Nanobody Recognition of TsaB

The target was TsaB from Alphaproteobacteria, a subunit of the complex that adds a threonylcarbamoyl group to tRNA. Its site was a mostly helical surface that mixed hydrophobic and polar side chains.

Target sequence: MNFLAIDISLDNFNLLIGNEKSIIFSKTAKINKDRSQILFDTLNYIQNEKIFEYNKLGIIYSTIGPGNFNGIRISISTIKAFKLVYQKLNISGVSSLDALIRSKSKSDLNACVAIKSSPGYLYTQCYDKFFKPLNNVEVLCLENEIKLPISKNSFRLIGNGSEDLAEKLDCKVTRHNNNTITIEGLYDSINSMINNNNYIDPTPLYLRNTNIVKPAKWKKAPIV

Starting nanobody sequence: DVQLQASGGGSVQAGGSLRLSCVASQNIDFSDAAGWYRQVPGSQRERVALIFLNNIKYAGSVEGRFTISRDNAKNSIYLQMNNLKPEDSAVYYCRAFLEDDYWGQGTQVTVSS

Computed backbone of the complex, before any changes:
């Protein structure tokens, strides 16, 4: 089954067309300014150069976050627009955290991915050495006691929240303080979903987690 | 505030032509995902023409007679309607559906026998 995958949630633009056996087309680019322009230029290029016919897609994936609000919104809106035009097409989300962890070299260590949210807060999820999630995505408050579903043994921290989280931990950890998703990581994440018959509703993660547990001092936060 | 402004409707004899326009406000990302719909009273809105990523799709009943186009500099889409028939009479609505789902207010087209 042919699929298209779009990720503009973190540091890079990633777009790929593939199937379980191979990648047919891929593009990675650094995001400088206009996330929608690079997406639509790429999609038009594929169509204009006849690299792939979109009516032959079975499914389209978009990362749902965490990450850049506008990038996630545009990516998800794009796959929904594809569904309106190609009515037989299926659409699904994919975790940006899952794609990010799979973008790193394999290790014998478990890992936690940590992405900055609002000040003092991180999105986190922990994984075993086989990239299996150990918990659901959680929002951590750095002022609270930090408990991770991972042993005191060596593990990796991944993402732009790694340094902040490392300062709160009572053990030594290897850190990879960047948010770089790769084509290979995105492809592996999608194949894992296909192999396990997984589906993620293509709703932005930030809309799912509108109820942050608020400390008492947050009730006095400035209103716009 | 009206976010999509449709215009260009009117009355015309069968075989005539009209050109509809739809202007989006600057706060709307008028993108490659837009189109025209029409509605006869008592019926559901039906798709007339869509633009998506330079791919254009027409309803079979209007193919060859209607042309959708866009002018990004004016943040506008158009529907050129040629060889109009009485069954084309309807309220025509523009739609933008990339980021959010926006609809114009409608413009009446009436085609006389």
């Amino acid at each position: 089954m042919n699929f298209l995958a779009i990720d503009i949630s973190l540091d890079n633009f990633n777009l790929l067309i593939g199937n379980e056996k191979s990648i047919i087309f891929s593009k990675t680019a650094k995001i400088n300014k206009d996330r929608s322009q690079i997406l639509f230029d790429t999609l038009n290029y594929i169509q204009n150069e006849k690299i792939f016919e979109y009516n032959k897609l079975g499914i389209i994936y978009s990362t749902i976050g965490p990450g850049n609000f506008n990038g996630i919104r545009i990516s998800i809106s794009t796959i929904k627009a594809f569904k309106l035009v190609y009515q037989k097409l299926n659409i699904s989300g994919v975790s940006s955290l899952d794609a990010l962890i799979r973008s790193k070299s394999k290790s014998d260590l478990n890992a936690c991915v940590a992405i900055k949210s609002s000040p003092g807060y991180l999105y986190t999820q922990c994984y075993d050495k086989f990239f299996k999630p150990l918990n659901n995505v959680e929002v951590l408050c750095l002022e609270n006691e930090i408990k991770l579903p991972i042993s005191k043994n060596s593990f990796r921290l991944i993402g732009n929240g790694s340094e902040d989280l490392a300062e709160k931990l009572d053990c030594k950890v290897t850190r990879h303080n960047n948010n770089t998703i790769t084509i290979e990581g995105l492809y592996d994440s999608i194949n894992s979903m296909i192999n396990n018959n997984n589906y993620i509703d293509p709703t932005p993660l930030y809309l799912r987690n509108t109820n942050i547990v608020k400390p008492a001092k947050w009730k006095k936060a400035p209103i716009v | 505030d009206v976010q999509l402004q449709a215009s260009g409707g009117g009355s015309v004899q069968a075989g005539g032509s009209l050109r509809l326009s739809c202007v989006a406000s600057q706060n709307i990302d008028f993108s490659d995902a837009a189109g025209w719909y029409r509605q006869v009273p008592g019926s559901q809105r039906e798709r007339v023409a869509l633009i998506f990523l330079n791919n254009i799709k027409y309803a079979g009943s209007v193919e060859g007679r209607f042309t959708i186009s866009r002018d990004n500099a004016k943040n506008s889409i158009y529907l050129q309607m040629n060889n109009l028939k009485p069954e084309d009479s309807a309220v025509y609505y523009c739609r933008a559906f990339l980021e959010d789902d926006y609809w114009g207010q409608g413009t009446q087209v009436t085609v006389s026998s």

Residues are numbered sequentially along each chain, without an antibody scheme, and every mutation was in the binder. At the start, CDR2 lay against target L43, Q47, A81, F82, V85 and Y86, and CDR3 against target F40, R73, S77, A81 and L84. Framework R47 hydrogen-bonded to the backbone of target L84. All structures and binding effects are model predictions, and experiments might show otherwise.

1. The opening round combined D32→N in CDR1, F52→M in CDR2 and L98→I in CDR3. D32 had grazed target F40 and N44, F52 had covered target A81, F82 and V85, and L98 had met target F40 and S77. The ranking hardly moved, so the starting sequence remained the working design. In a shifted pose, N32 contacted target F40 and hydrogen-bonded to T78, M52 kept the ring's partners, and I98 lost target F40. Gains and losses may have cancelled.

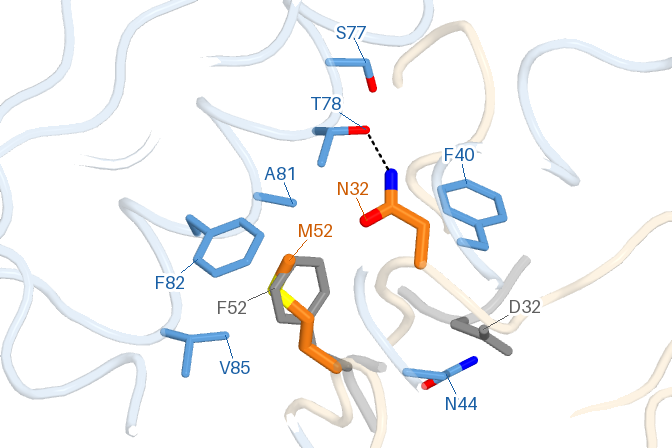
F52→M and D32→N near target F40, T78 and F82, with old side chains gray, new ones orange and target residues blue. These views use one predicted model apiece and draw its polar contacts as dashes; the text goes by what most predictions agree on, which may be fewer bonds.

2. D32→P alone replaced the aspartate that skimmed target F40 and N44. The calculation favored it, and it was kept. The binder shifted, seating P32 against target F40, T78 and A81, although L98 left target F40. A compact, uncharged ring probably suited this largely nonpolar patch better than a carboxylate, and may have stiffened the loop.

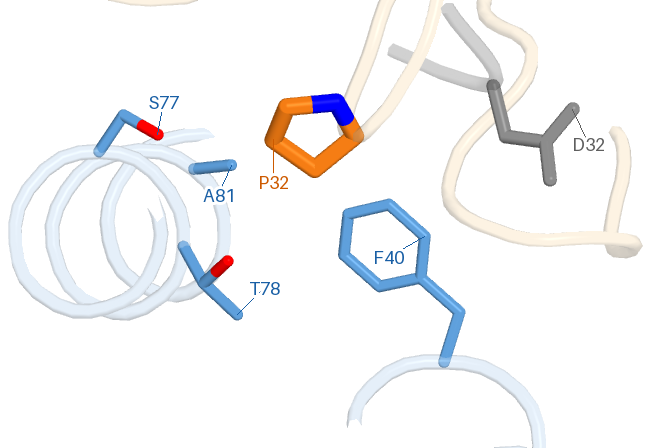
D32→P beside target F40, T78 and A81, with the old binder laid onto the new pose.

3. S31→N changed a serine resting on target F40, and N55→Q an asparagine hydrogen-bonded to target Q47. The pair ranked better and was carried forward. N31 stayed on target F40, while Q55 kept the bond and also lay against Q47. Glutamine's extra methylene may have helped, though neither mutation was tested alone.

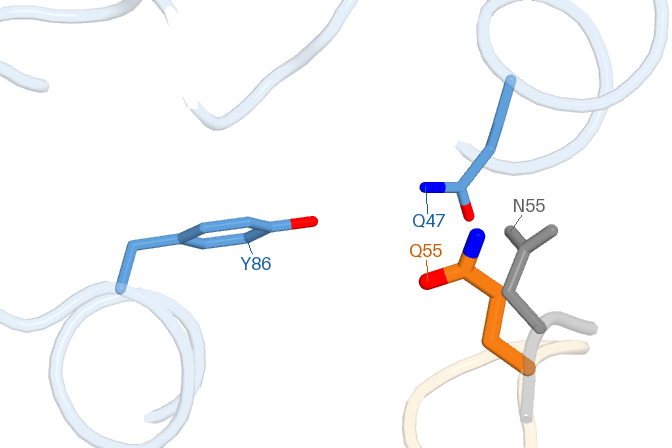
N55→Q with target Q47 and Y86.

4. P32→N exchanged the proline lying on target F40 and A81 for an amide. It ranked worse, and proline stayed. N32 reached only target F40, and the altered pose loosened CDR2 packing against target N44 and Q47. Proline therefore seemed to help position the neighboring loop as well.

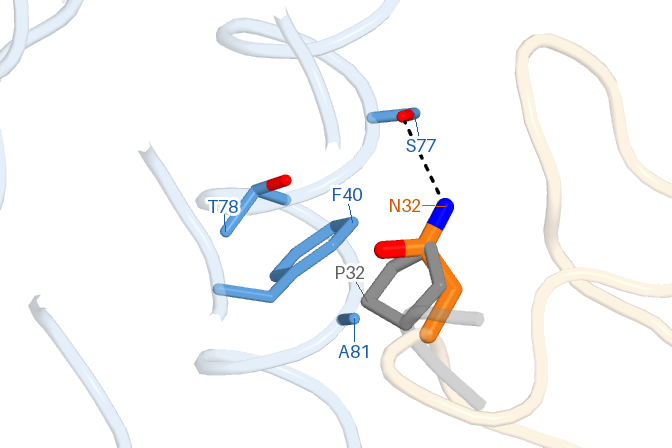
P32→N near target F40, T78 and A81.

5. P32→Q and F97→Q put glutamines where proline had met target F40 and A81, and phenylalanine target K80, A81 and L84. The calculation strongly disfavored the pair. No reliable pose emerged, so new contacts could not be assigned. Two nonpolar supports had plausibly been removed at once.

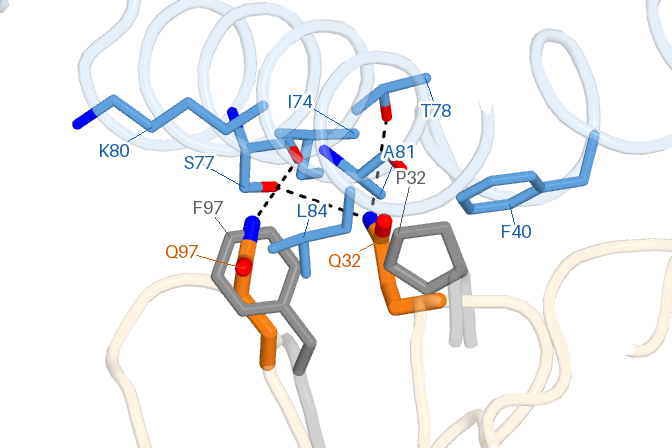
P32→Q and F97→Q with target F40, K80, A81 and L84.

6. Next came N54→E, Q55→R and F97→Y. N54 had engaged target N44, Q55 target Q47, and F97 target K80, A81 and L84. This combination ranked worse. E54 hydrogen-bonded to target N48, but the bonds to target N44 and Q47 disappeared, and Y97 held only target L84. The losses may have outweighed the gain.

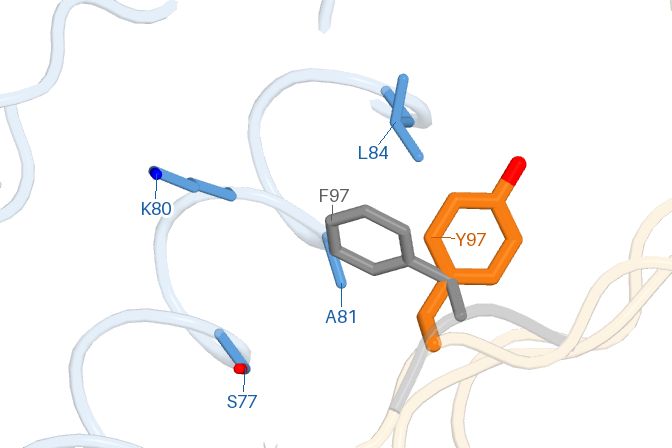
F97→Y beside target S77, K80, A81 and L84.

7. F52→W enlarged the ring on target A81, F82 and V85, while F97→Y added a hydroxyl to the ring on target K80, A81 and L84. The variant was disfavored by the calculation. Both positions kept their partners, and W52 added a hydrogen bond to target Y86. The pose shifted, but the contacts did not explain the decline.

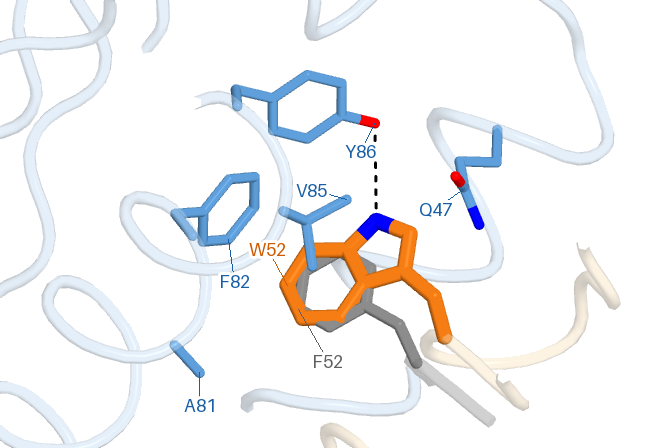
F52→W among target A81, F82, V85 and Y86.

8. This round joined F52→E, L53→D and D100→E. F52 had sat on target A81, F82 and V85, L53 had met target F40 and L43, and D100 had brushed target W218. The result ranked far worse, and the binder could not be placed with confidence. Burying two carboxylates against a hydrophobic surface was probably too costly.

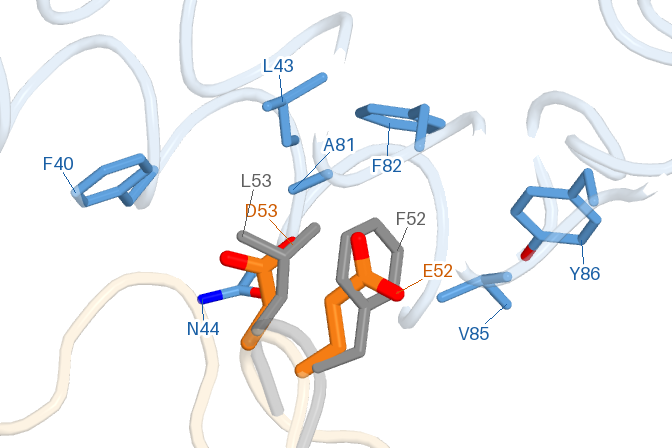
F52→E and L53→D near target L43, F82 and V85, with the variant laid onto the earlier pose.

9. I28→V, K57→L and F97→Y were made together. I28 had no lasting partner, K57 had lain on target V85, and F97 on target K80, A81 and L84. The calculation favored the trio, which entered the working design. V28 remained out of contact, L57 kept target V85, Y97 added target S77, and binder N54 gained a hydrogen bond to target N48. Leucine may have matched valine better than lysine did, but the credit could not be divided.

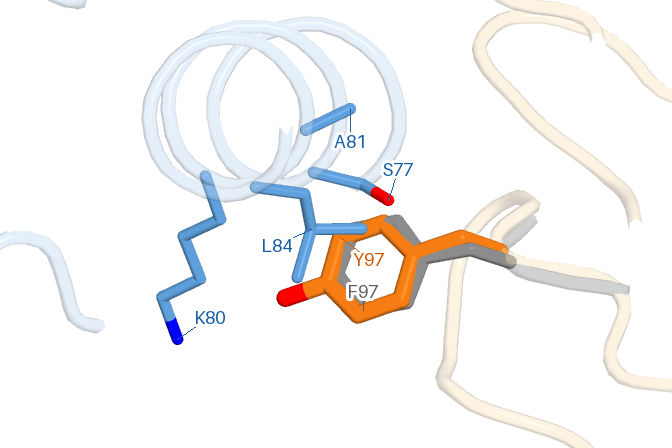
F97→Y with target S77, K80, A81 and L84.

10. F52→H, R95→M and Y97→V altered the ring on target A81, F82 and V85, the arginine on target L84, and the ring spanning target S77 to L84. The variant ranked far worse. H52 retained its neighbors, but M95 and V97 made only glancing contact. Thinner CDR3 packing and a more polar ring at binder position 52 were both plausible causes.

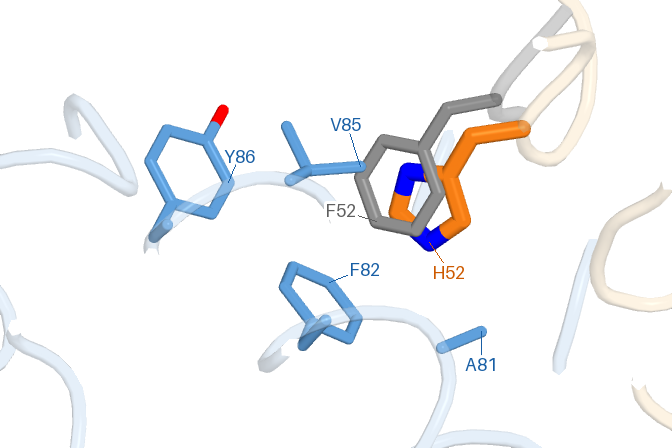
F52→H beside target A81, F82 and V85.

11. N54→E and I56→T accompanied the reversion Y97→F. N54 had engaged target N44 and N48, I56 had no steady partner, and Y97 had covered target S77, K80, A81 and L84. The set ranked better and was adopted. The new residues reproduced the old contacts, leaving the gain unexplained, although the tyrosine hydroxyl appeared dispensable.

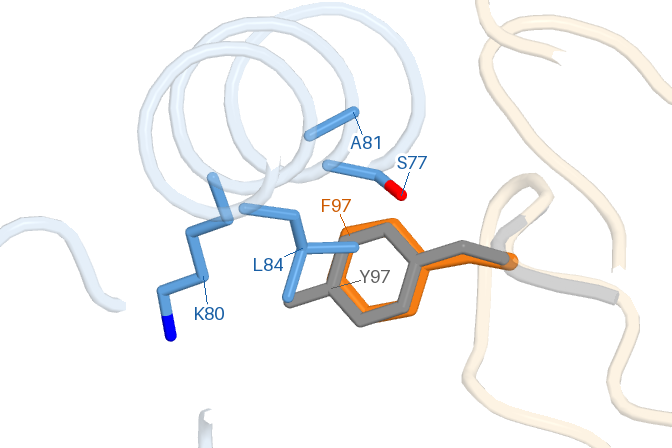
Y97→F against target S77, K80, A81 and L84.

12. N31→M changed a residue on target F40, and D100→V an aspartate by then salt-bridged to target R73. The calculation strongly disfavored them. M31 scarcely reached target F40, V100 had no stable contact, and the shifted binder lost the bond from R47 to target L84. Binder E99 took over the salt bridge, apparently without making up for the disruption.

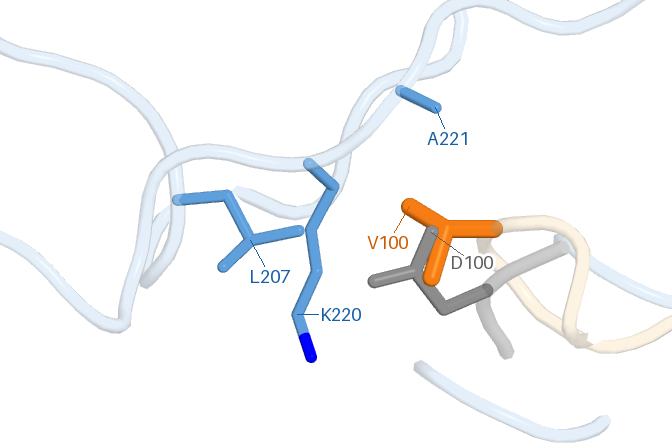
D100→V with target L207, K220 and A221, the old binder laid onto the new pose.

13. L53→F put an aromatic ring where leucine had touched target L43. It ranked worse. F53 reached both target F40 and L43, but binder E54 lost its hydrogen bond to target N48. The added bulk may have nudged its neighbor out of place.

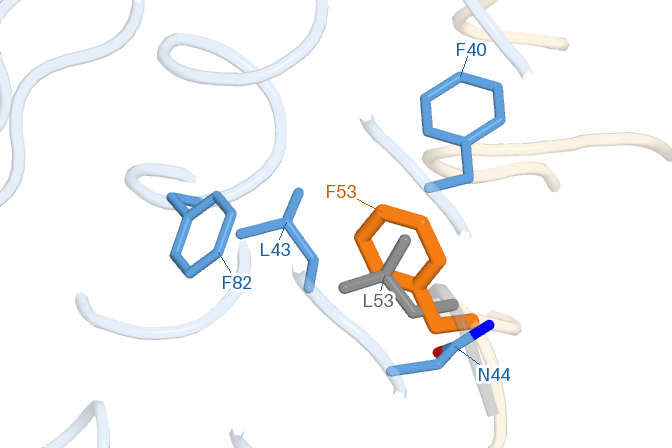
L53→F among target F40, L43, N44 and F82.

14. Q55→Y was paired with R95→N. Q55 had leaned on target Q47 and hydrogen-bonded to Y86, while R95 now only grazed target L84. The pair ranked far worse. Y55 bonded to target Q47 and Y86, but N95 lost contact, and the pose moved, separating P32 from target A81 and breaking the bond from R47 to target L84. Local gains seemed to come at the expense of the wider fit.

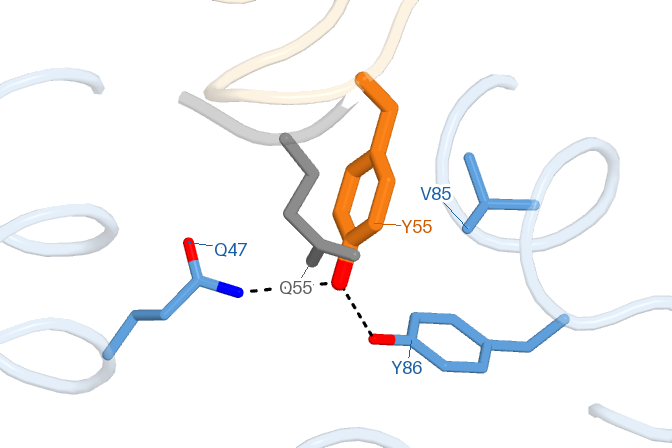
Q55→Y near target Q47, V85 and Y86.

15. P32→M, F52→I and E54→Q followed. P32 had rested on target F40, T78 and A81, F52 on target A81, F82 and V85, and E54 had engaged target N44 and N48. The calculation heavily disfavored the variant and gave no dependable pose. Since methionine and isoleucine are nonpolar too, shape may have mattered beyond hydrophobicity.

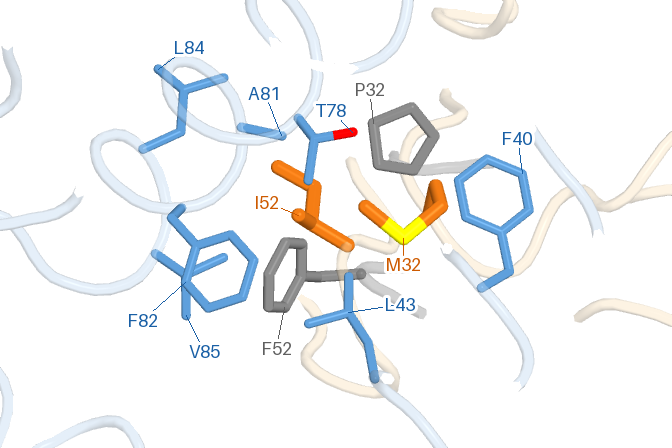
F52→I and P32→M with target F40, A81, F82 and V85.

16. F97→W enlarged the ring lying along target S77, K80, A81 and L84. The calculation was essentially indifferent, and phenylalanine was retained. In an adjusted pose, W97 kept only target L84, which binder L50 also reached. That extra packing perhaps offset the lost contacts.

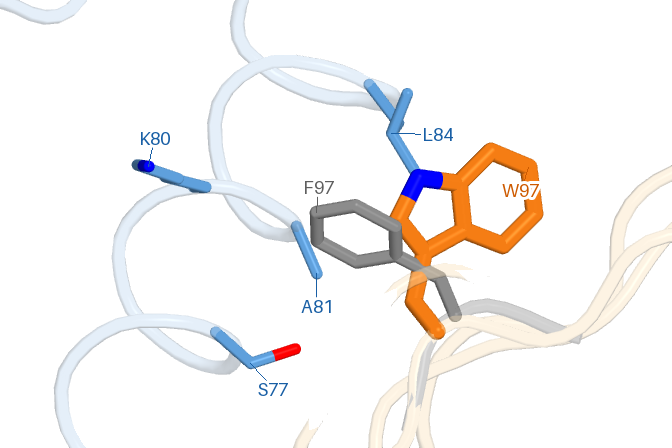
F97→W beside target S77, K80, A81 and L84.

17. P32→S replaced the proline on target F40, T78 and A81, and E99→Q neutralized the glutamate against target R73. Together they ranked far worse. S32 kept only target F40, Q99 hydrogen-bonded to target S36 and R73, and the displaced binder lost the bond from R47 to target L84. A looser CDR1 or weaker charge attraction could have been responsible.

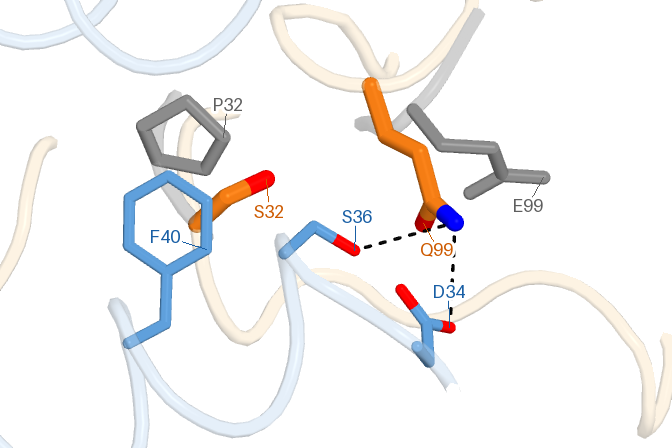
E99→Q and P32→S near target D34, S36 and F40, with the old binder laid onto the new pose.

18. L57→F substituted a ring for the leucine on target V85. It ranked about level, so leucine stayed. F57 touched the same valine and nothing more, suggesting that the extra surface went unused.

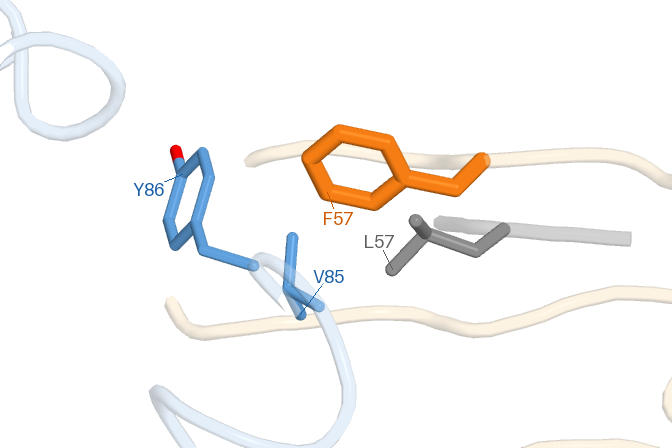
L57→F with target V85 and Y86.

The best design was the one from round 11, carrying I28→V, S31→N, D32→P, N54→E, N55→Q, I56→T and K57→L. It ranked far better than the start, and its interface was predicted with confidence.

Final nanobody sequence: DVQLQASGGGSVQAGGSLRLSCVASQNVDFNPAAGWYRQVPGSQRERVALIFLEQTLYAGSVEGRFTISRDNAKNSIYLQMNNLKPEDSAVYYCRAFLEDDYWGQGTQVTVSS

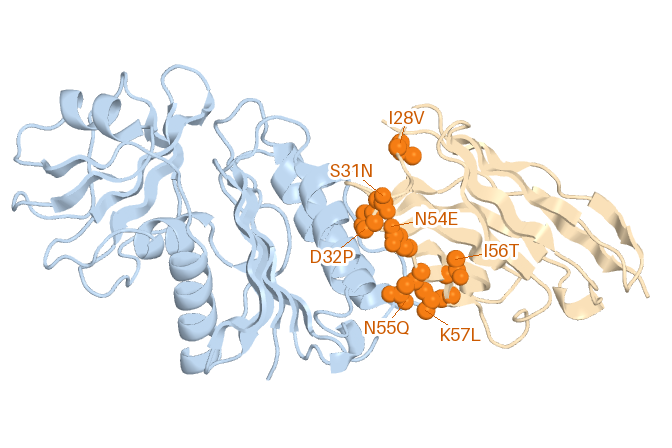
The final complex, with the target pale blue, the binder pale orange and side chains that differ from the start as orange spheres.

The predictions favored a binder with a closely fitted nonpolar center. The clearest preference, supported by single mutations, was proline at binder position 32 against target F40, T78 and A81. Beside it, F52 covered target A81, F82 and V85, and L53 suited target L43 better than phenylalanine did. Binder position 97 accepted phenylalanine, tyrosine or tryptophan near target L84, and position 57 leucine or phenylalanine on target V85.

Around that center, the favored design placed polar side chains: E54 by target N44 and N48, Q55 by target Q47 and Y86, acidic E99 and D100 by target R73, and R47 on the backbone of target L84. The predictions argued against replacing P32 or putting polar or charged groups in the center, and against giving up the ring at 97, R95 or the CDR3 acids, though most of that evidence came from combined mutations. Larger rings that gained a local contact while disturbing the surrounding fit were also disfavored.